Our target is an archaeal DUF4258 domain-containing protein, or possibly one domain of it: MEIIYDSHASGRLAERADQLGISIDDALGRVKETLLLGNVSKSKRSRRNLVYCKYFHDNTSFFVVCKRRGRRILIKTVIIKEGRE

Our starting binder is an antibody Fv, with a heavy and a light variable domain: VH: DVQLQESGPSLVKPSQTLSLTCSVTGDSVSSDPWSWIRKFPGNRLEYMGFVNPEGRKNYNPSLKSRISITRDTSKNQYYLDLNSVTTEDTATYYCANLDYYYWGQGTLVTVSA VL: DIVLTQSPATLSVTPGNSVSLSCRASQSVWNGLHWYQQKSHESPRLLIKYASVRLSGIPSRFSGSGSGTDFTLSINSVETEDFGMYFCQQLGLDTITFGGGTKLEIK

The predicted pose of the binder on its target:
């Protein structure tokens, strides 16, 4: 299984995680955990994109917008919100 | 603070269904994914499955169709049912949240004739 | 199936000395590896997540390293409260499995 970030997605993830006090290693791990254990739905904006969502005990939610192609997952964006949902 | 407490029988006969309850305080069972893990004699740990807030379930393939994990939000509890048990199902059973940050104390279930 | 092999099975150490515990995965799990401590008569306690991220409240003498298939939990200056079982757990995209454990005991 290969996880690939869109050209600026990892940089934007690092910036948002830093704002919330989450290290980049922690944030990258949570993206993978969200892909494994999170709820999945199709994106409202593009039905070819999937949205994985998982809540974490430090009161943050990760939304991983991605495109799946075989054993490869392209991360389009990661949204981190405080609170559930 | 979140606390988890397992309850259920300590002795189950082979071929019966093992049924356990996890009581959760300090958080809602409808708000987090909750899981069951067991520890065999000899200290081997095995993930059993989880249920998430939307009702999605994930089960360890080794338990095949024997396992069911359900919840009751009005009681703030979730449950393990393991069908057709054998002596190989003797273990300490833990409930835990899916981050594995909170664990129950564990309950030993012996499967014996 | 991803198998986690922990070594050594038992590690004897004098308090104050440092130790390293090994966990090897049969195929790459990237950084999806967690470390747990379980003392006698207690539930497992998560120490390190995602190979290297120490949880809040875990003493700084615990650290994790590695990626892919080879992972290490290091304990600098072991204290008497550290003796017990240590388990690794992988979080692959398909499965969740645990290693067989390393017993850390007093020399």
């Amino acid at each position: 299984m290969e996880i690939i970030y869109d050209s600026h997605a990892s940089g934007r993830l690092a910036e948002r995680a830093d704002q919330l006090g989450i290290s980049i290693d922690d944030a990258l791990g949570r993206v993978k955990e969200t892909l494994l254990l999170g709820n999945v739905s199709k994106s409202k904006r593009s039905r070819r994109n999937l949205v994985y969502c998982k809540y974490f005990h430090d009161n943050t939610s990760f939304f991983v917008v991605c495109k799946r192609r075989g054993r490869r997952i392209l991360i389009k964006t990661v949204i981190i919100k405080e609170g559930r949902e | 603070d979140v606390q988890l407490q397992e309850s259920g029988p300590s002795l189950v006969k082979p071929s019966q269904t093992l049924s356990l309850t996890c009581s959760v305080t300090g958080d809602s069972v409808s708000s987090d994914p909750w899981s069951w893990i067991r520890k065999f004699p000899g200290n081997r740990l095995e993930y059993m499955g989880f249920v998430n807030p939307e009702g999605r379930k994930n089960y360890n393939p080794s338990l095949k169709s024997r396992i069911s994990i359900t919840r009751d939000t009005s009681k703030n509890q979730y449950y393990l049912d393991l069908n057709s048990v054998t002596t190989e199902d003797t273990a300490t059973y833990y409930c835990a949240n899916l981050d594995y940050y909170y664990w129950g104390q564990g309950t030993l279930v012996t499967v014996s004739a | 199936d991803i198998v986690l092999t922990q070594s050594p099975a038992t590690l004897s150490v004098t308090p104050g000395n440092s130790v390293s515990l090994s966990c090897r995965a049969s195929q790459s799990v990237w950084n999806g590896l967690h470390w747990y401590q379980q003392k006698s008569h207690e539930s497992p306690r998560l120490l390190i997540k995602y190979a290297s991220v120490r949880l809040s409240g875990i003493p700084s003498r615990f650290s994790g390293s590695g990626s892919g298939t080879d992972f290490t939990l290091s304990i600098n200056s072991v204290e008497t409260e550290d003796f017990g079982m240590y388990f690794c757990q992988q979080l692959g995209l398909d499965t969740i499995t645990f290693g067989g454990g390393t017993k850390l005991e007093i020399k």

Numbering runs sequentially along each chain. I'll call antibody residues heavy or light, so any residue without a chain name belongs to the target. All the structures and outcomes here are computed, and none has been checked by experiment.

Let's look at the site. A helical stretch presents acidic D25, D26 and E33, basic R30 and K32, and hydrophobic L36 and L37. The light chain covers much of this, with light Y50 lying across the helix. The heavy chain meets L37, G38, the strand residue N39, and the loop residues H57 and R84. Each mutant is compared with the template, the best design so far.

We begin with light L93S, and predicted binding is improved. This CDR-L3 leucine rests against M1 and K32, whereas serine only grazes L36. Across the interface, heavy D32 and heavy L98 gain contact with Y55 and K54, while heavy D27 loses its salt bridge to R84. Perhaps the smaller residue lets the antibody settle differently. This becomes the template.

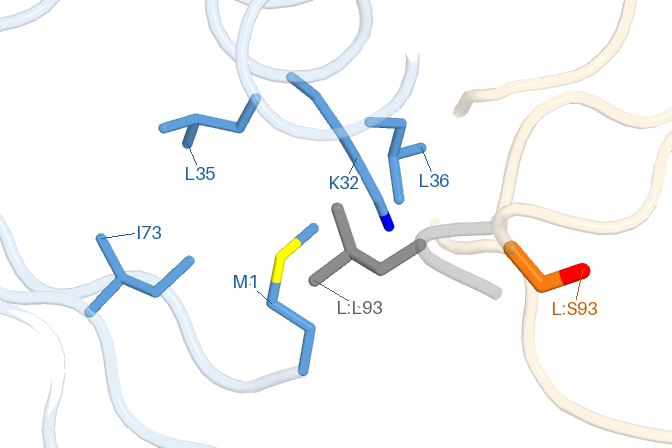
Light L93S near M1, K32 and L36, with the old side chain gray, the new one orange and target residues blue. Only one of the repeated predictions is pictured each time, with dashes for its possible hydrogen bonds; the text counts only contacts that most of the models share.

Next, heavy E54Q+R56T+D99L scores far below the template, and the complex cannot be modelled reliably. In the template, heavy E54 touches N39, heavy R56 hydrogen-bonds to the backbone of L37 and G38, and heavy D99 bonds to H57. Threonine lacks arginine's reach and leucine's side chain cannot hydrogen-bond, so either could contribute.

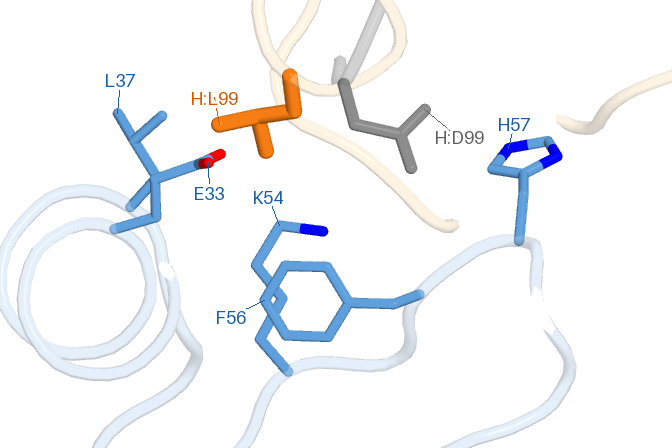
Heavy D99L beside K54, F56 and H57.

Heavy E54D+L98G+D99G is a better predicted binder. The glycines give up close CDR-H3 contacts with L37, K54 and H57. In CDR-H2, however, heavy D54 adds a hydrogen bond from its backbone to N39, and heavy N52 now bonds to the backbone of L37 and G38. Heavy D27 also recovers R84. Trimming one loop may let its neighbour fit better, and we keep all three mutations.

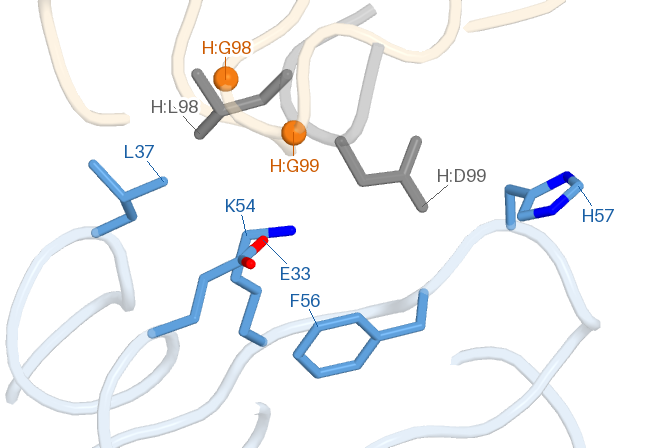
Heavy D99G+L98G near L37, K54 and H57.

With heavy Y101I plus light V29T+Y50Q, predicted binding is sharply reduced, leaving no trustworthy arrangement. Heavy Y101 normally leans on H57, and light V29 only brushes K32. Light Y50 covers D26, G29, R30 and E33 and hydrogen-bonds to that glutamate. Glutamine cannot supply such a broad, flat surface, which makes it my main suspect.

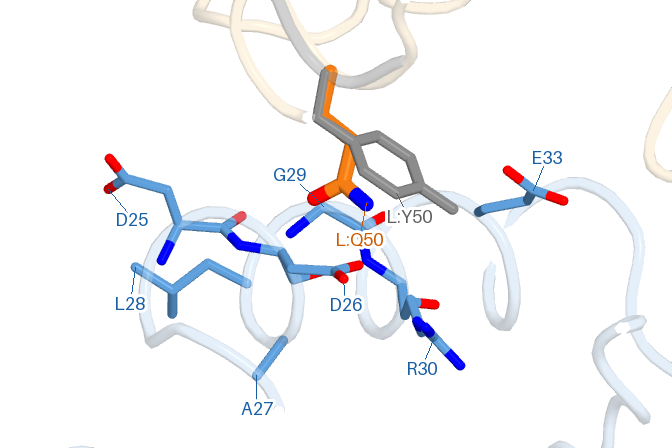
Light Y50Q overlaid on the template's pose, near D26, G29, R30 and E33.

Heavy N52T plus light V29A+G92S leaves predicted binding essentially unchanged. Threonine drops the asparagine's bonds to the L37 and G38 backbone, while heavy P33 gains contact with L37, possibly compensating. Both light positions stay at the fringe, near K32. We retain the template.

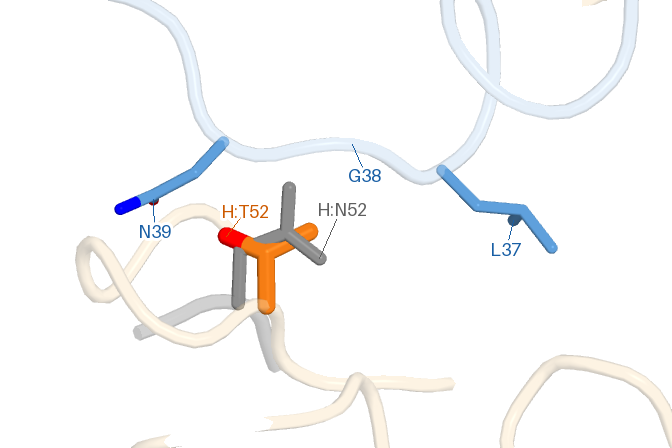
Heavy N52T beside L37, G38 and N39.

Heavy P53W+Y101T plus light G92L is predicted to be very damaging, with no dependable model of the complex. Tryptophan replaces a compact proline against N39, threonine removes the ring beside H57, and leucine adds bulk near K32 and L36. Crowding and lost contact are both plausible causes.

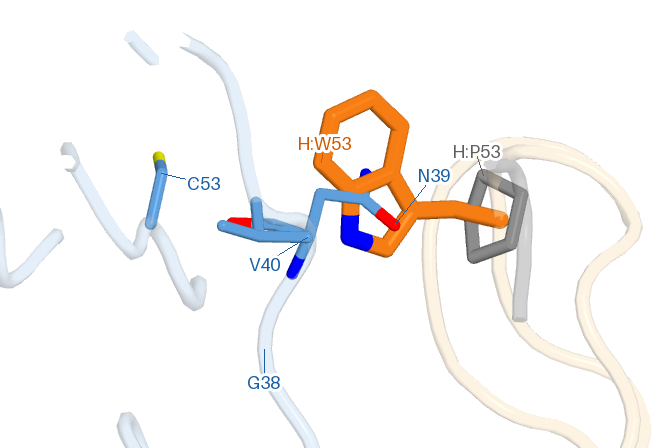
Heavy P53W superimposed on the template's pose, near G38, N39 and V40.

Heavy S31R+P53T plus light V53I is predicted to be tolerated, without a gain. Heavy R31 trades serine's hydrogen bonds to R84 for side-chain contact, at the price of bringing positive charges together. Heavy T53 makes less contact with N39, and light I53 meets D26 much as valine does. The template stays.

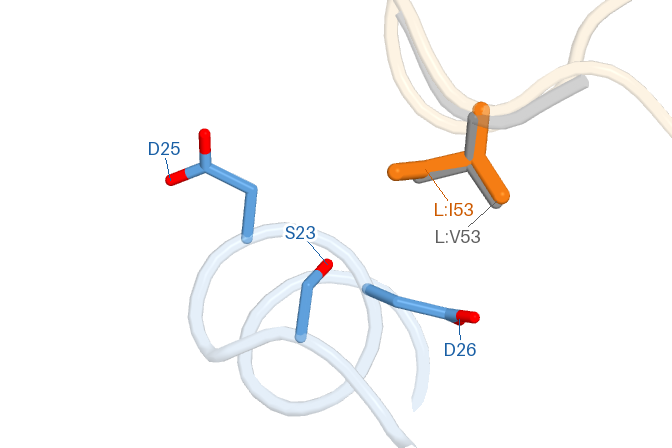
Light V53I near S23, D25 and D26.

Now heavy N52S+Y102N plus light Y50V, a much poorer predicted binder that cannot be placed with confidence. Heavy Y102 hardly reaches H57, and we have seen the bonds of heavy N52 lost without harm. That points again toward light Y50, since valine can neither span the helix nor bond to E33, though the mutation is not tested alone.

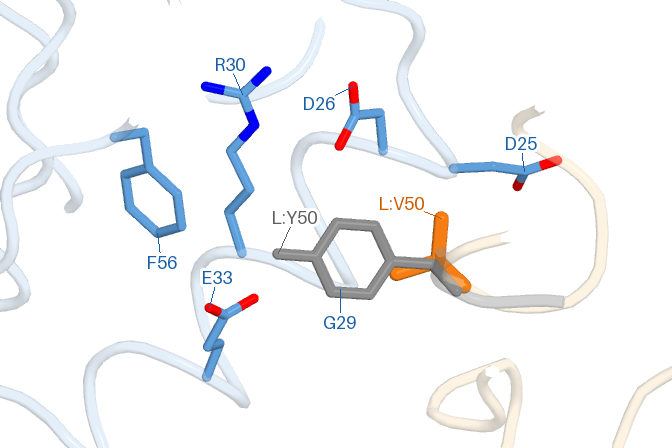
Light Y50V facing D26, G29, R30 and E33.

Heavy P33V+G98L+G99D reduces predicted binding. Heavy V33 and heavy L98 make only marginal contacts. The restored aspartate sits near E33 instead of bonding to H57, and light K49 switches its salt bridge from E33 to D26, approaching R30. Like-charge repulsion may explain the decline.

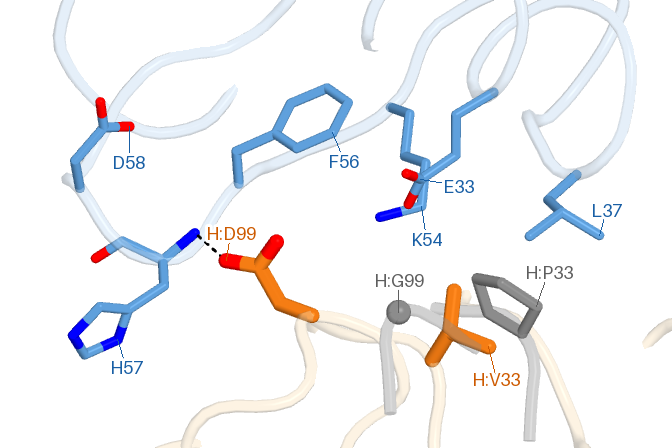
Heavy G99D+P33V near E33, K54 and H57.

Light W30S+S52F+L91Y scores below the template. Yet light S30 gains a hydrogen bond to K32, light F52 settles against D25, and light Y91 bonds to E33 while keeping leucine's contacts with E33 and L37. These contacts don't explain the result.

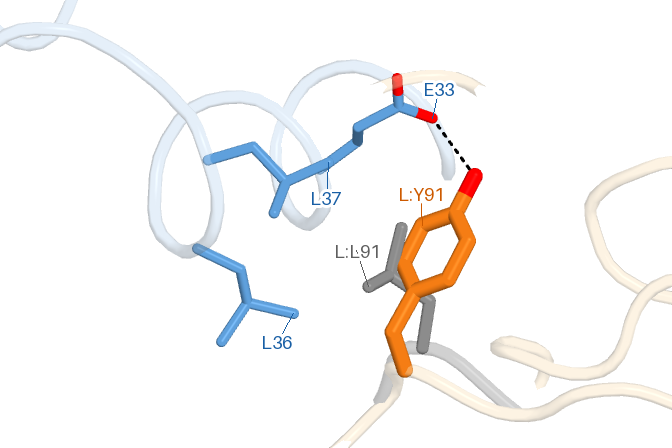
Light L91Y beside E33, L36 and L37.

For heavy D54I+R56D+G98K, predicted binding falls steeply and no reliable complex emerges. Isoleucine puts a hydrophobic group beside N39, and aspartate cannot donate arginine's hydrogen bond to the G38 backbone. Lysine brings bulk and charge to a position beside L37. Any of these might be responsible.

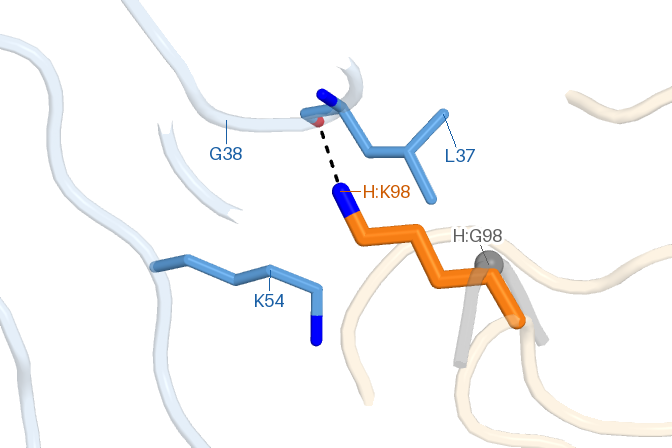
Heavy G98K near L37, G38 and K54.

Heavy S31R plus light W30D+D94E is predicted to be advantageous. In CDR-L1, a tryptophan that merely skims K32 becomes an aspartate that forms a salt bridge with it. Heavy R31 lies against R84, keeping a backbone hydrogen bond despite the like charges, and light E94 just reaches L36 and R68. The salt bridge is the likeliest benefit, since heavy S31R appeared earlier in a neutral mutant. All three go forward.

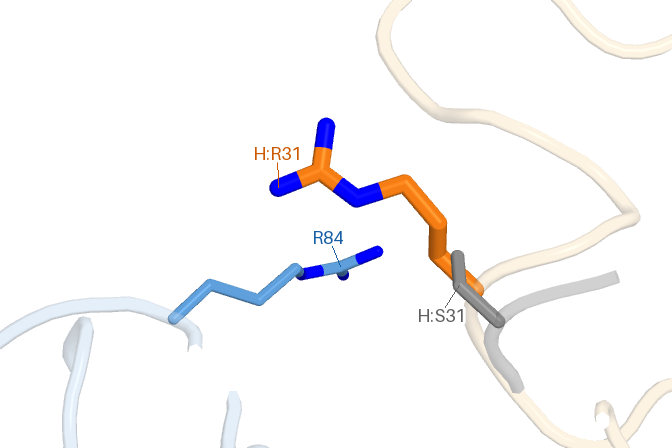
Heavy S31R next to R84.

Heavy N97S+G99D+Y100R improves predicted binding. Heavy position 97 makes no lasting contact either way. But heavy R100 forms a salt bridge with E33, where tyrosine had no steady partner, and this time heavy D99 touches F56 and bonds to the backbone and side chain of H57. Heavy D32 also pairs with R84, while light K49 moves from E33 to D26. The arginine may help the aspartate by offsetting the charge of E33. This is our new template.

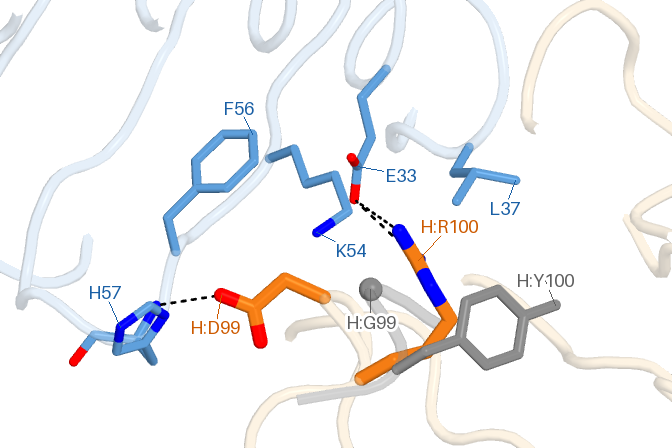
Heavy G99D+Y100R with E33, F56 and H57.

Heavy R56P plus light V29T+L91F is a poorer predicted binder. Proline loses the bond to G38, and neighbouring heavy N52 and heavy D54 let go of G38 and N39. Light F91 keeps E33 but loses leucine's contacts with L36 and L37. A new bond from the backbone of light T29 to K32 apparently cannot make up for this.

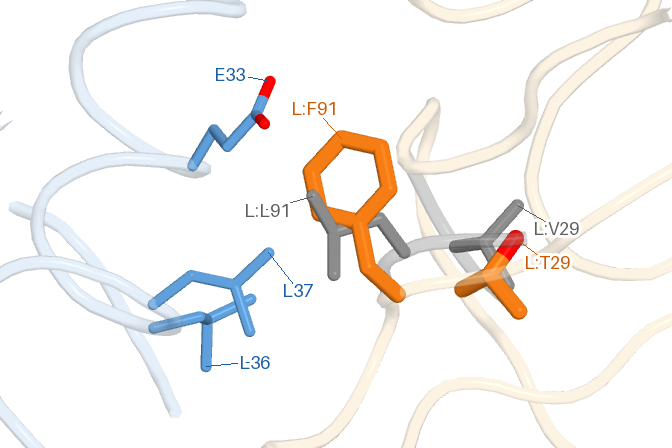
Light L91F+V29T near E33, L36 and L37.

Heavy D32W+D99W plus light S52E scores far below the template, with no credible binding geometry. The tryptophans displace aspartates that engage R84 and H57, and may be too large to fit. Light E52 also puts a negative charge near D25, so there are several possible causes.

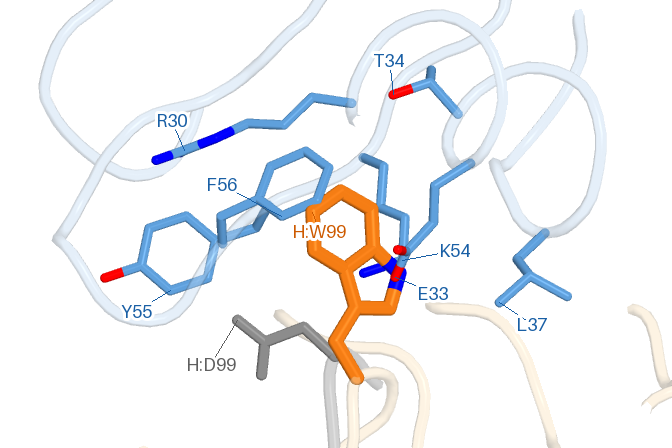
Heavy D99W laid over the template's pose, near E33, L37, K54 and F56.

Heavy R100Y plus light S93T+I96M is predicted to be damaging. Tyrosine gives up the E33 salt bridge and only grazes L37. Light T93 and light M96 keep their predecessors' contacts, but light L91 slips off L36 and L37. Both charge pairing and hydrophobic fit seem to suffer.

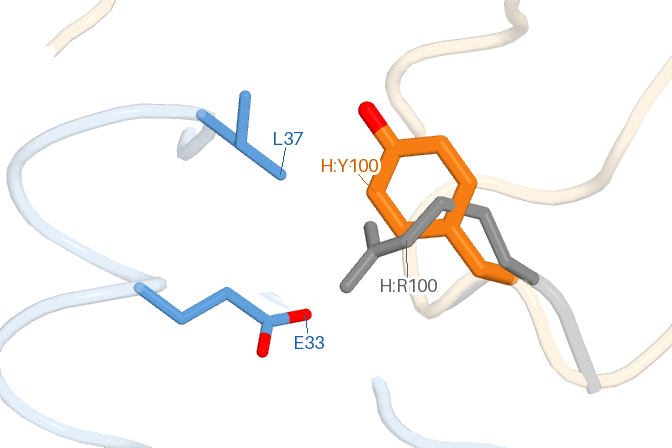
Heavy R100Y beside E33 and L37.

With heavy N52V plus light S52H+I96V, predicted binding is reduced. Heavy V52 loses the backbone bonds at L37 and G38, and light V96 falls short of L37. Light H52 stays peripheral, while light N31 loses its bond to the D25 backbone. Since threonine was tolerated at heavy 52, the combined losses may be what matters.

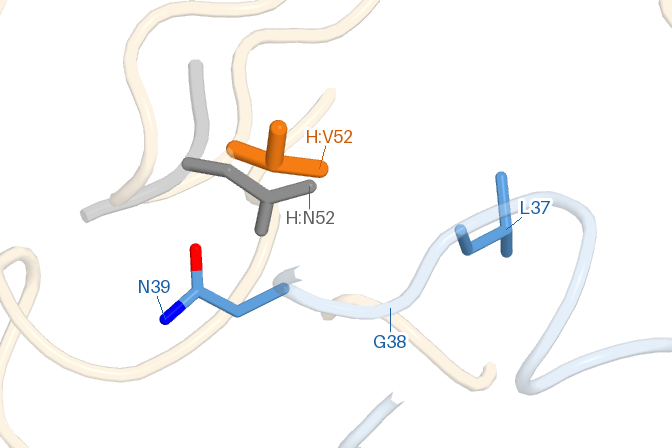
Heavy N52V near L37, G38 and N39.

Heavy R100T+Y101G+Y102N scores below the template. Threonine loses the E33 salt bridge, glycine removes the ring against H57, and heavy N102 remains marginal. Heavy D99 also loses much of its hold on F56 and H57, suggesting that its neighbours help position it. New light-chain interactions with K32, E33 and R68 don't appear to compensate.

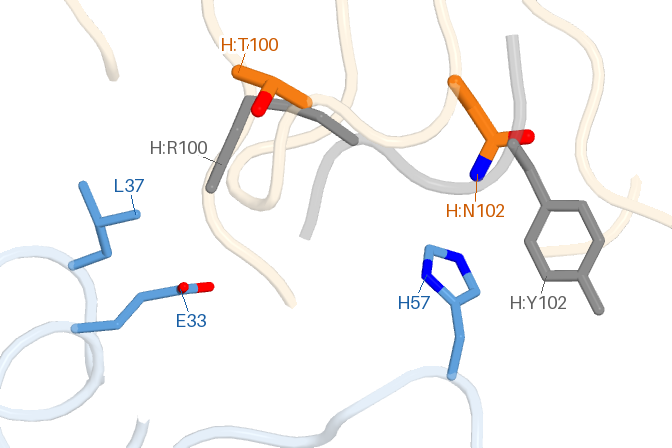
Heavy R100T+Y102N with E33, L37 and H57.

Our best design is therefore the template established by heavy N97S+G99D+Y100R. It carries heavy S31R+E54D+N97S+L98G+Y100R and light W30D+L93S+D94E, with heavy 99 back at its original aspartate. Its interface is confidently modelled, and it is a far better predicted binder than the start.

Here is its sequence: VH: DVQLQESGPSLVKPSQTLSLTCSVTGDSVSRDPWSWIRKFPGNRLEYMGFVNPDGRKNYNPSLKSRISITRDTSKNQYYLDLNSVTTEDTATYYCASGDRYYWGQGTLVTVSA VL: DIVLTQSPATLSVTPGNSVSLSCRASQSVDNGLHWYQQKSHESPRLLIKYASVRLSGIPSRFSGSGSGTDFTLSINSVETEDFGMYFCQQLGSETITFGGGTKLEIK

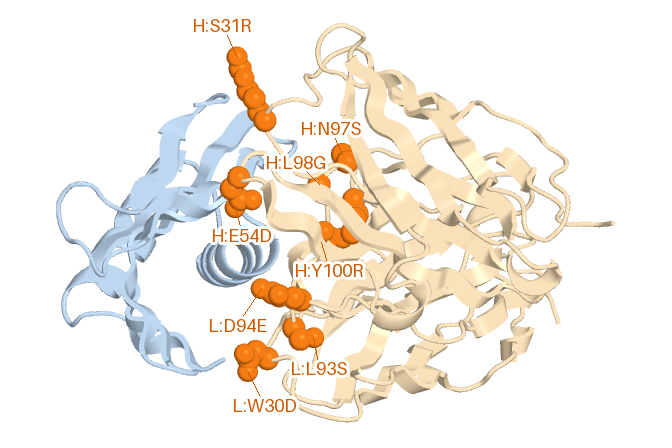
The final complex, with the target pale blue, the binder pale orange and side chains that differ from the start as orange spheres.

So what does this target want? Most mutations came in groups, so individual preferences are inferences. Along the helix, the predictions favor tyrosine at light 50, covering G29 and its neighbours and bonding to E33. They favor complementary charges too: light D30 for K32, heavy R100 for E33, and heavy D27 and heavy D32 for R84.

Around L36 and L37, they favor aliphatic light L91 and light I96, alongside heavy F50, with small residues at light 93 and heavy 98. At G38 and N39, they favor polar heavy D54 and heavy R56, with heavy N52 useful but apparently replaceable by threonine. H57 suits the ring of heavy Y101 and an aspartate at heavy 99, provided that aspartate reaches the histidine and doesn't crowd E33.

The predictions argue against removing light Y50 or heavy R56, putting aromatics at light 91, or placing large hydrophobic residues at heavy 53 or heavy 99. And they suggest judging the interface as a whole, because a mutant can gain contacts and still be a poorer predicted binder.